The target is a DUF1653 domain-containing protein from Clostridium pasteurianum, and the binder is a nanobody of 125 residues. Every structure and every binding effect described here is a computational prediction, not a measurement. Residues are numbered sequentially along each chain as shown.

Target sequence: MYRYYRHFKGNWYVVRSIGRDTDTIKSKVAYQTLYSNTEKNIKEGDEFYRDYDEFIVETDKEKYPNAEQKYRFMNVEELKKQLGEERVKEMVNNELFGGR

Starting design: QVQLVESGGGSVQAGGSLRLSCAASGTGIRILAAGWFRQAPGKEREGVAALYPRLEMTYYADSVKGRFTVSLDNAKNTVYLQMNSLKPEDTALYYCAALIRIRLSPTTVKLYTYWGQGTQVTVSA

Modelled complex:
Amino acid sequence: MYRYYRHFKGNWYVVRSIGRDTDTIKSKVAYQTLYSNTEKNIKEGDEFYRDYDEFIVETDKEKYPNAEQKYRFMNVEELKKQLGEERVKEMVNNELFGGR
Amino acid sequence: QVQLVESGGGSVQAGGSLRLSCAASGTGIRILAAGWFRQAPGKEREGVAALYPRLEMTYYADSVKGRFTVSLDNAKNTVYLQMNSLKPEDTALYYCAALIRIRLSPTTVKLYTYWGQGTQVTVSA
């Protein structure tokens, strides 16, 4: 099952799976970008892996005081609970298709 | 190989209706989200309507709310835009875009955004 996640900077991802590292037995999150960024050499569909503990951390509001969302990555349901349905619809429409 | 093919554009008098279609071709694909965009002469391209089935969300630009309806036929991999009560200011080149899941192999699935080439809608006074 694919879940859409927003990074607090406005980049969207889909989480493919959560599995365990065979060496550490710690959970890893496999996710794909839904955007491209030529400056960072990111192409839409690139796959990344991150420790689950790092994936669920809170946004550093001292470093990023204008960030709207509490956690660095949040799915659509979490975003709706925090920010309201209409704001999330705006985010999805403006950002998911590459901000046009 | 995936292609989005728009159809259903044309000329109509104000107050009329048109239905645009956007068919996604290819095997092993599924539309996860889709949107309609338009660009009128001398204006920036704007989002018109979008559909996010897995999120049970739809979006409509204020200028089209109550007049346009976006829908998806999963069996045909086709997105529609029903346009009613058309106005001259709706005249534009209309594009579809879709976030498509593609099975590249038994073990590999990727998500990509595709855009159609556009279909012209002209509404005369």

In its modelled pose, the starting design covers a site built from the target's helices, neighbouring strands and N-terminal loop. Target F97, near the C-terminus, is the hub: binder residues A33, F37, Y52, A97, L99 and T113 all pack against it. The second binding loop (CDR2) spreads over the helices, with M57 on target K80, V88 and K89, and Y59 on target N93. The long third loop (CDR3) runs along the strands, where L111 meets target V14 and L34, and K110 forms a salt bridge with target E47.

The first mutant combines Y52->F, T58->D and T113->V. In the starting design, Y52 packs on target V92, L96 and F97, T58 lies close to target K89 with little real contact, and T113 bonds to target E44 through both backbone and side chain while packing on F97. Binding of the target by this binder after Y52->F + T58->D + T113->V is predicted to improve, and the mutant becomes the working design. D58 now forms a salt bridge and a backbone hydrogen bond with K89. F52 keeps V92 and F97, while V113 keeps the backbone bond to E44 but loses the side-chain one. The opposite charges of D58 and K89 are a likely contributor, though the three changes are not separated.

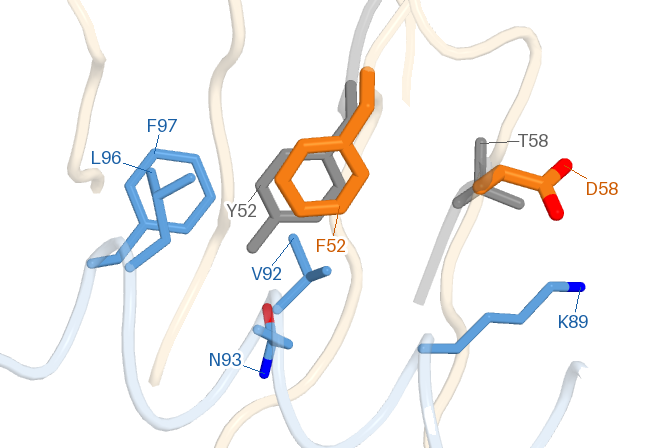
Y52->F and T58->D in close-up, with target residues K89, V92, N93, L96 and F97. Each close-up shows one of several predicted models, with close polar atoms joined by dashes; a bond that most other predictions lack is treated as absent in the text.

The next mutant carries Y112->N alone. Y112, in CDR3, packs on target E44. Y112->N on the target: probable impairment, by the model's estimate, so the working design stays. No reliable pose is available for the mutant, and its new contacts cannot be read. Asparagine is smaller and lacks the aromatic ring, so it probably covers E44 less well.

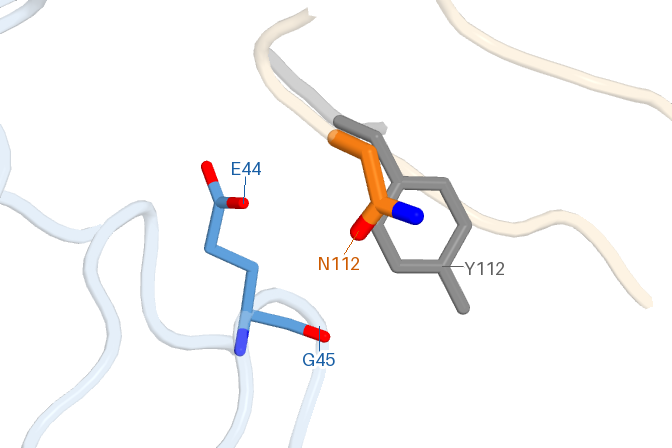
Y112->N in close-up, with target residues E44 and G45.

F52->Y + R101->F returns the hydroxyl group to position 52 and replaces an arginine that packs on target Y2. F52 itself packs on target V92 and F97. Affinity of the binder for the target following these changes, with the working design as reference, is predicted to decrease, and the mutant is dropped. Again the pose is too uncertain to show new contacts. The loss may partly reflect a polar group placed against a largely nonpolar patch, but R101->F could equally be responsible.

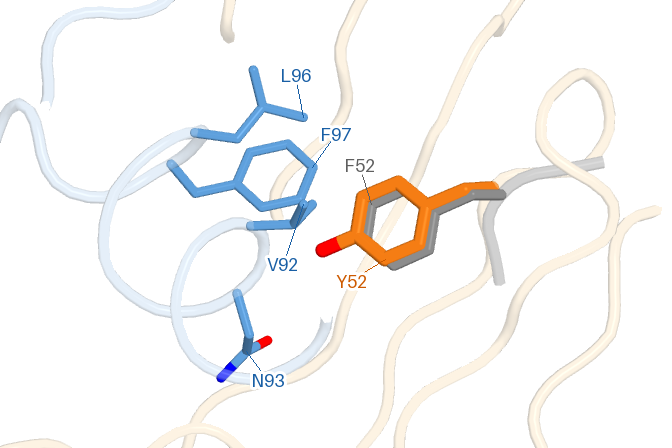
F52->Y in close-up, with target residues V92, N93, L96 and F97.

Y112->N appears again, now joined by V113->L. V113 offers target E44 a backbone hydrogen bond and packs on F97. Binding of the target by this binder after Y112->N + V113->L is predicted to deteriorate strongly, and the working design is kept. The pose is unreliable, but the predicted drop is larger than for Y112->N alone, which suggests that the bulkier leucine adds a cost of its own.

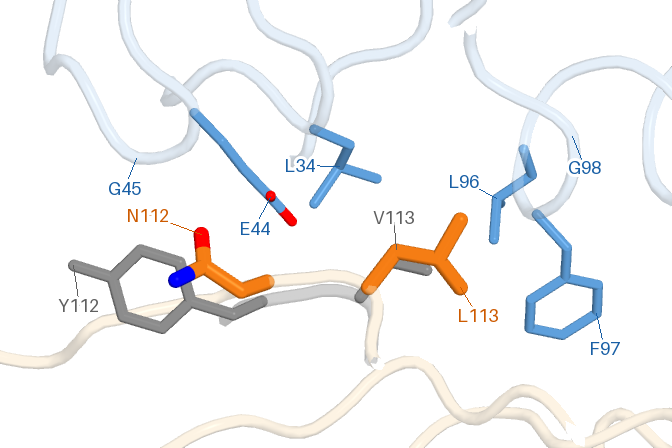
Y112->N and V113->L laid onto the earlier design's pose, with target residues L34, E44, G45, L96, F97 and G98.

Another mutant joins L55->F, Y59->G and A98->D. L55 packs on target Y4 and V76, Y59 on target K89, E90 and N93, and A98 sits near target F97 without much contact. L55->F + Y59->G + A98->D on the target: probable severe impairment, as modelled. The working design is unchanged. No dependable contacts can be listed for the mutant. Glycine removes the whole Y59 side chain, a plausible part of the loss, but the three effects cannot be told apart.

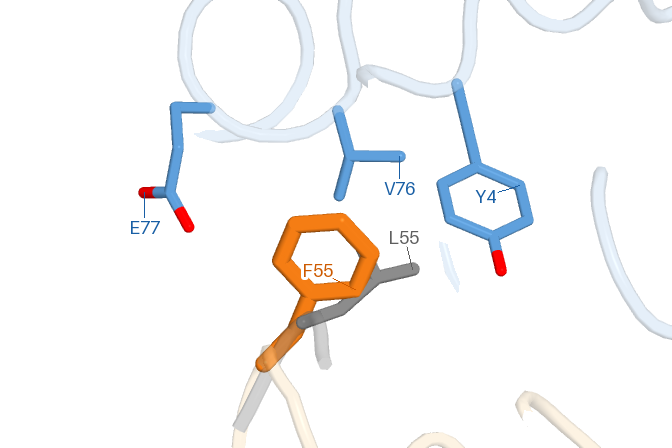
L55->F in close-up, with target residues Y4, V76 and E77.

The mutant R54->E + L111->H alters both long loops. R54, in CDR2, only grazes target M1 and Y2, whereas L111 packs on target Y2 and V14 and makes a backbone hydrogen bond to Q32. Affinity of the binder for the target following R54->E + L111->H, with the working design as reference, is predicted to increase greatly, and this mutant becomes the new working design. E54 packs on M1 and hydrogen-bonds to Y4 and to the backbone of Y2, while H111 keeps the contacts of L111. The new polar contacts of E54 probably help, although histidine's share remains unknown.

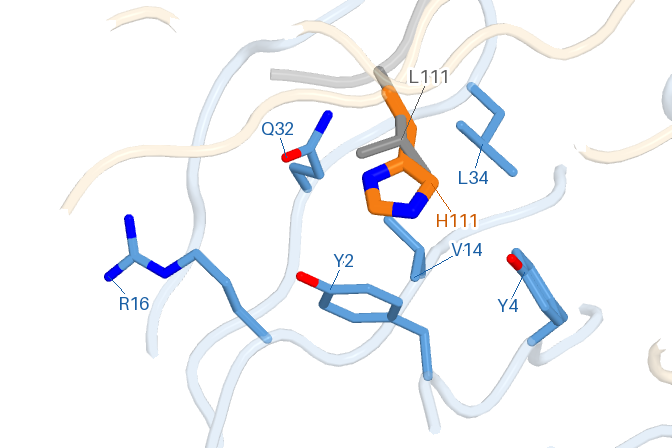
L111->H in close-up, with target residues Y2, Y4, V14, R16, Q32 and L34.

G35->D is tested alone. G35, in CDR1, lies beside target F97 and makes little contact. Binding of the target by this binder after G35->D is predicted to deteriorate strongly, and the change is not carried forward. The mutant has no trustworthy pose. A charged side chain introduced where there was none, next to an aromatic residue, is the likely problem.

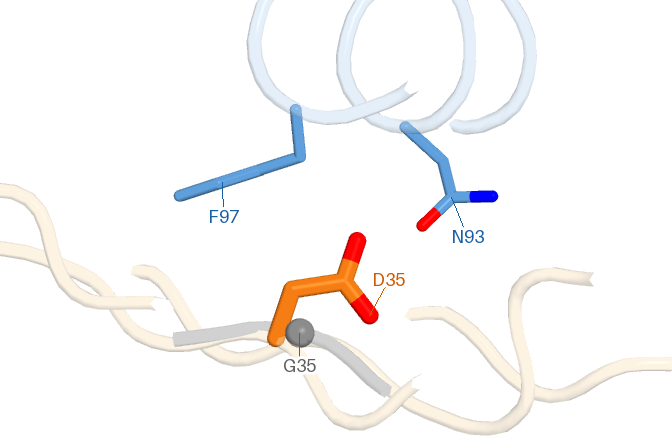
G35->D in close-up, with target residues N93 and F97.

E54->W + Y112->V replaces the glutamate that contacts target M1, Y2 and Y4, and the tyrosine that packs on target E44 and G45. E54->W + Y112->V on the target: probable severe impairment, according to the prediction, and the working design stands. W54 packs only on Y4, V112 only on E44, and K110 loses its hydrogen bond to the backbone of G45. Tryptophan cannot replace the charged group of E54, which may account for some of the loss.

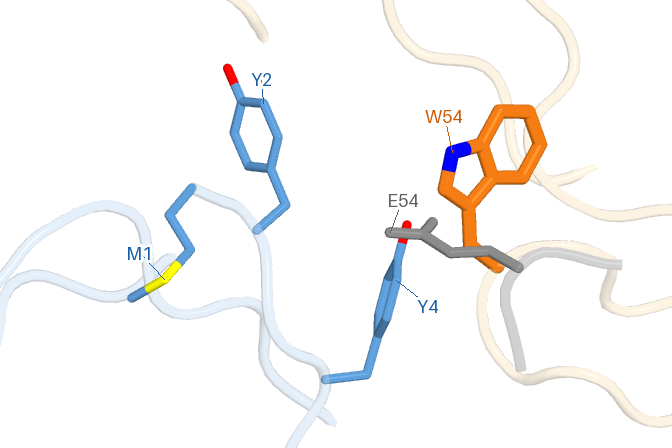
E54->W in close-up, with target residues M1, Y2 and Y4.

L99->G, H111->R and V113->I come together in CDR3. L99 packs on target Y4, H111 packs on Y2 and V14 with a backbone bond to Q32, and V113 makes its backbone bond to E44. Affinity of the binder for the target following the three changes, with the working design as reference, is predicted to decrease greatly, and they are set aside. The whole pose shifts. R111 gains a salt bridge with E44, but G99 and I113 have almost no contact left. The lost nonpolar side chain at position 99 is one probable cause among several.

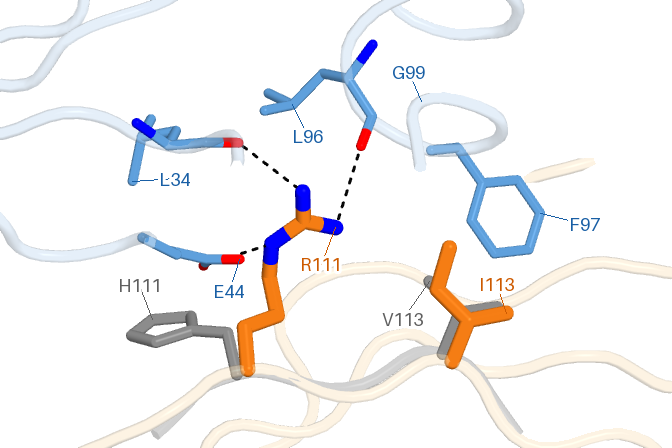
H111->R and V113->I, with the old binder laid onto the new pose and target residues L34, E44, L96, F97 and G99.

V113->F isolates position 113, where valine's main contact is the backbone hydrogen bond to target E44. Binding of the target by this binder after V113->F is predicted to deteriorate, so valine stays. F113 keeps that bond and also packs on E44, L96, F97 and R100. Elsewhere, F37 leaves N93 and K110 loses its salt bridge with E47. The larger ring perhaps gains its own contacts at its neighbours' expense.

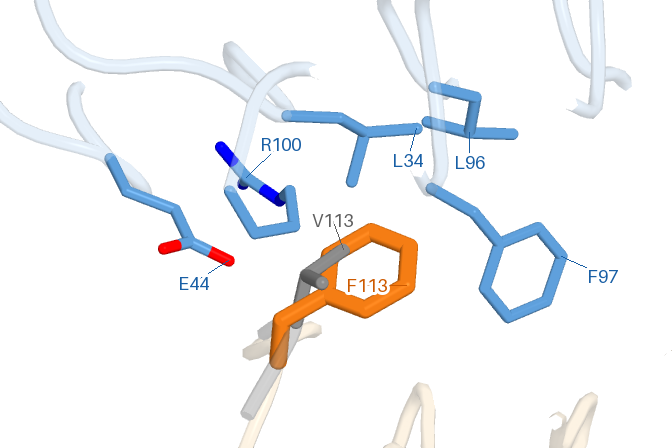
V113->F in close-up, with target residues L34, E44, L96, F97 and R100.

F52->S + Y59->G + Y112->R alters three aromatic positions, which pack on target Y4, on N93, and on E44 and G45 respectively. F52->S + Y59->G + Y112->R on the target: probable severe impairment, in the model's view, with no reliable pose to inspect. The working design remains. Losing three aromatic rings at once probably strips away much of the packing, but no single position can be blamed.

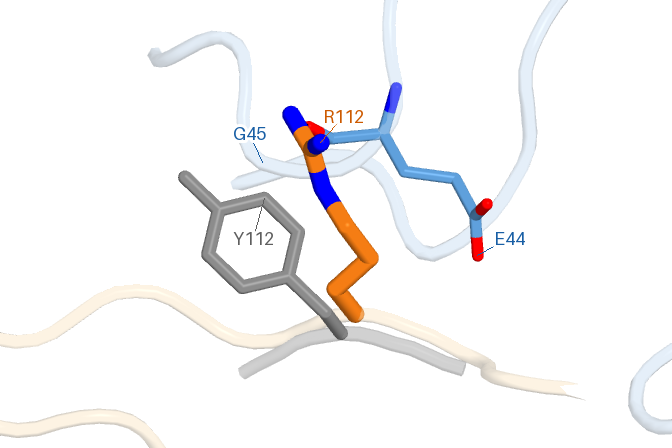
Y112->R in close-up, with target residues E44 and G45.

In the mutant Y59->S + A97->R + V109->A, the starting residues are Y59, which packs on target N93, A97, which lies near F97, and V109, which sits near Y2 and Q32. Affinity of the binder for the target following these changes, with the working design as reference, is predicted to decrease greatly, and none is kept. S59 hydrogen-bonds to N93, R97 packs on F97, and A109 gains a backbone bond to R16, while F37 loses N93 and K110 loses E47. These contacts do not clearly explain so large a loss.

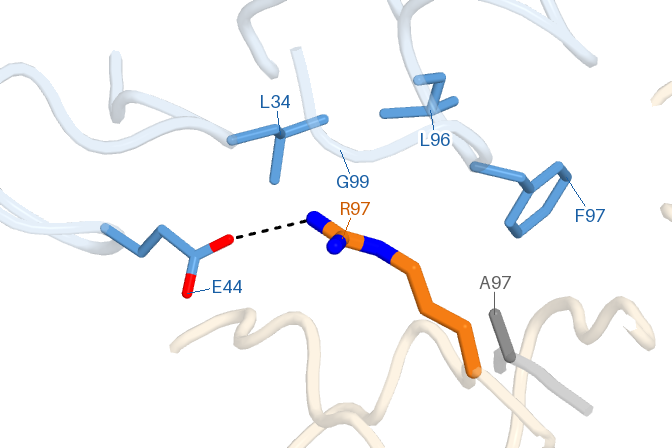
A97->R in close-up, with target residues L34, E44, L96, F97 and G99.

F52->Y + E54->Y + D58->Q changes three neighbours in CDR2. F52 packs on target Y4, E54 contacts M1, Y2 and Y4, and D58 pairs with K89. Binding of the target by this binder after these changes is predicted to deteriorate strongly, and the working design is retained. Y52 packs on V92 and F97, Y54 holds no steady contact, and Q58 keeps only its backbone bond to K89. Two acidic groups are gone, and with them the side-chain hydrogen bonds and the salt bridge, which probably matters.

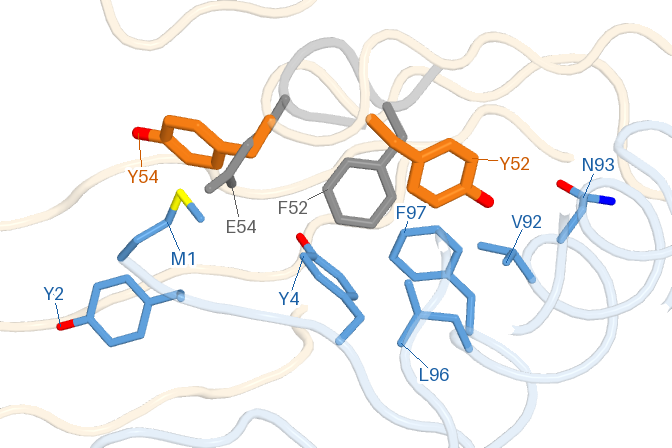
F52->Y and E54->Y in close-up, with target residues M1, Y2, Y4, V92, N93, L96 and F97.

A33->G trims a CDR1 side chain that packs on target F97. A33->G on the target: probable improvement, as predicted, and the mutant becomes the working design. G33 itself now has little contact with F97, but F52 and L99 pack on that residue and A50 packs on N93. The smaller residue may leave room for its neighbours to settle closer.

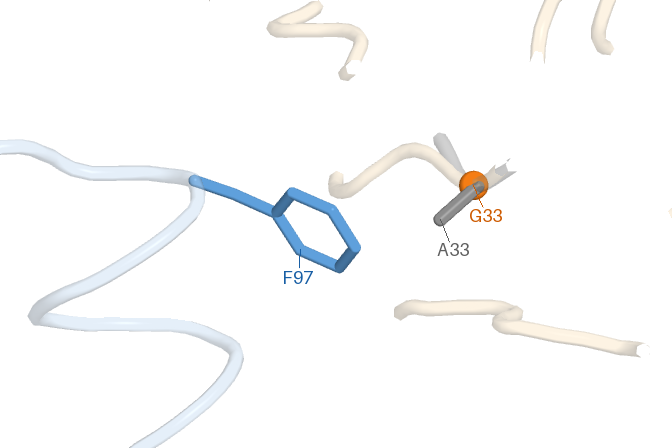
A33->G in close-up, with target residue F97.

L99->V + Y112->R follows. L99 packs on target Y4, L96 and F97, and Y112 on E44. Affinity of the binder for the target following L99->V + Y112->R, with the working design as reference, is predicted to decrease greatly, and the changes are rejected. V99 retains only F97, and although R112 still packs on E44, no salt bridge forms. The shorter valine probably covers less of the nonpolar patch, but the share of each change is unresolved.

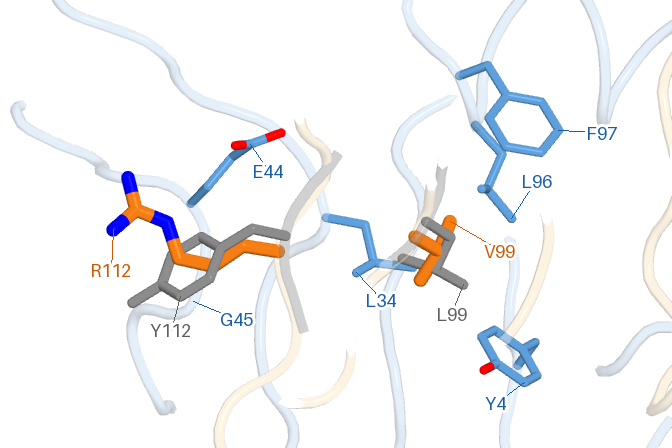
L99->V and Y112->R in close-up, with target residues Y4, L34, E44, G45, L96 and F97.

V109->Q + V113->M alters two CDR3 valines: V109 makes a backbone hydrogen bond to target R16, and V113 makes one to E44 while packing on F97. Binding of the target by this binder after V109->Q + V113->M is predicted to deteriorate, and the working design holds. Q109 loses the bond to R16. M113 keeps its own and adds L96, yet E54 loses M1 and the backbone of Y2. Those missing polar contacts may outweigh the extra packing.

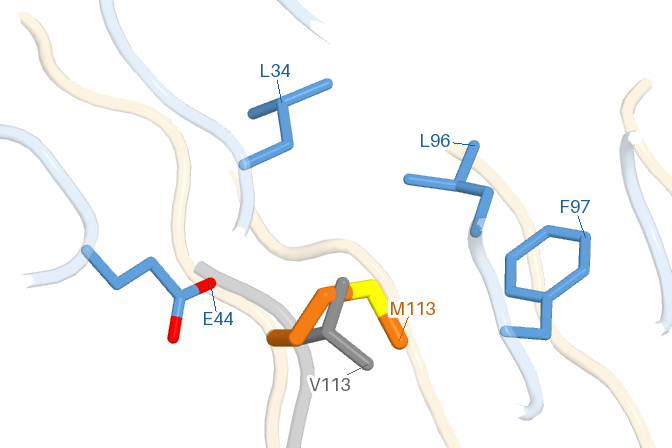
V113->M in close-up, with target residues L34, E44, L96 and F97.

The mutant E54->V + Y59->N + R101->V affects E54, with its contacts to target M1, Y2 and Y4, Y59, which packs on K89, E90 and N93, and R101, which packs on Y2. E54->V + Y59->N + R101->V on the target: probable severe impairment, by prediction, so nothing is carried forward. V54 touches only Y4, N59 only K89, and V101 still packs on Y2. Valine cannot form the side-chain hydrogen bonds of E54, a likely part of the loss.

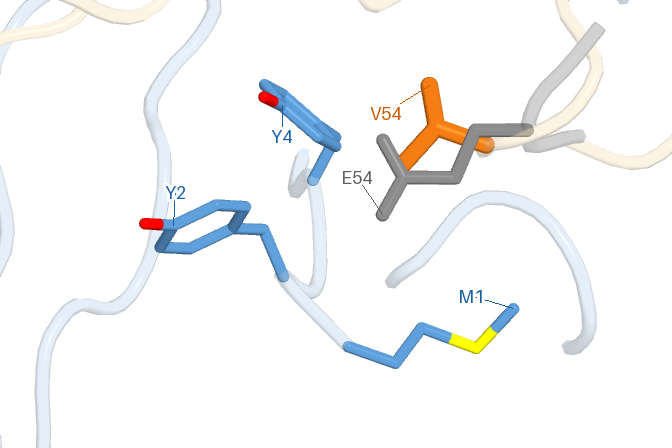
E54->V in close-up, with target residues M1, Y2 and Y4.

M57->E stands alone. M57, in CDR2, packs on target K80, V88, K89 and V92. Affinity of the binder for the target following M57->E, with the working design as reference, is predicted to decrease greatly, and methionine is kept. The pose is not reliable enough to show what E57 touches. Glutamate might be expected to suit the two lysines, so the loss suggests that nonpolar contact with the valines matters more here.

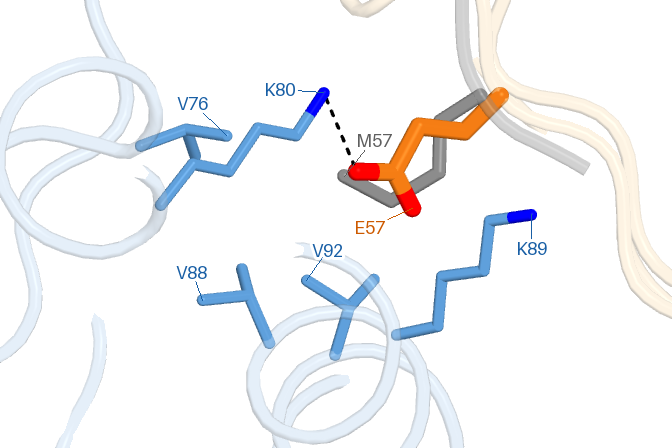
M57->E in close-up, with target residues V76, K80, V88, K89 and V92.

The best design overall is therefore the A33->G mutant, which also carries Y52->F, R54->E, T58->D, L111->H and T113->V. It is predicted to bind far better than the starting design, with moderate confidence in its interface.

Final design: QVQLVESGGGSVQAGGSLRLSCAASGTGIRILGAGWFRQAPGKEREGVAALFPELEMDYYADSVKGRFTVSLDNAKNTVYLQMNSLKPEDTALYYCAALIRIRLSPTTVKHYVYWGQGTQVTVSA

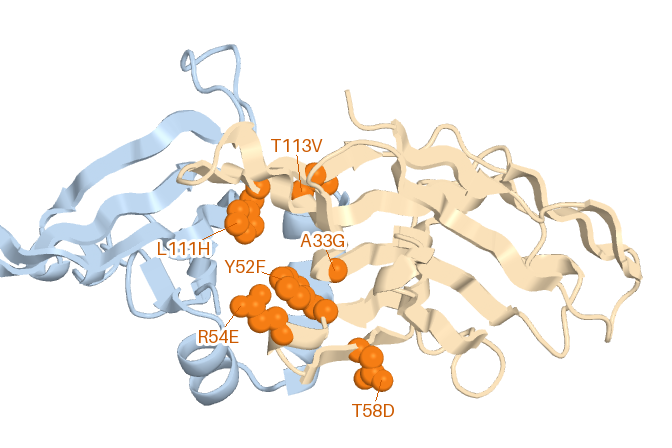
The whole final complex, with the target in pale blue, the binder in pale orange and the side chains that differ from the start as orange spheres.

The predictions favor a binder that surrounds target F97 with nonpolar side chains and places acidic groups at the edges of that patch. Around F97, L99 should stay a full-sized nonpolar residue, since glycine and valine both accompany large predicted losses, and phenylalanine at position 52 appears in every favored design, though its effect is never isolated. Small residues suit CDR1 here: A33->G helps by itself, and G35->D alone is strongly unfavorable.

On the helices, M57 should remain nonpolar despite the nearby lysines, as the single change to glutamate shows. Y59 is best left aromatic, since glycine, serine and asparagine there all accompany large losses, always alongside other changes. D58 suits target K89 through its charge, and E54 suits target M1, Y2 and Y4 through its hydrogen bonds. Tryptophan, tyrosine and valine at position 54 all coincide with large losses, again in combinations.

Along CDR3, tyrosine is favored at position 112 over target E44, with asparagine unfavorable even alone. Valine is favored at position 113: phenylalanine alone is worse despite its added contacts, and leucine, isoleucine and methionine appear only in weaker mutants. H111 belongs to the favored design, but its own contribution is unresolved. What to avoid, then, is bulk at position 113, charge beside F97 at position 35, and the loss of the acidic groups at positions 54 and 58, with the last point resting only on combined changes. A larger number of contacts is not in itself a sign of stronger predicted binding.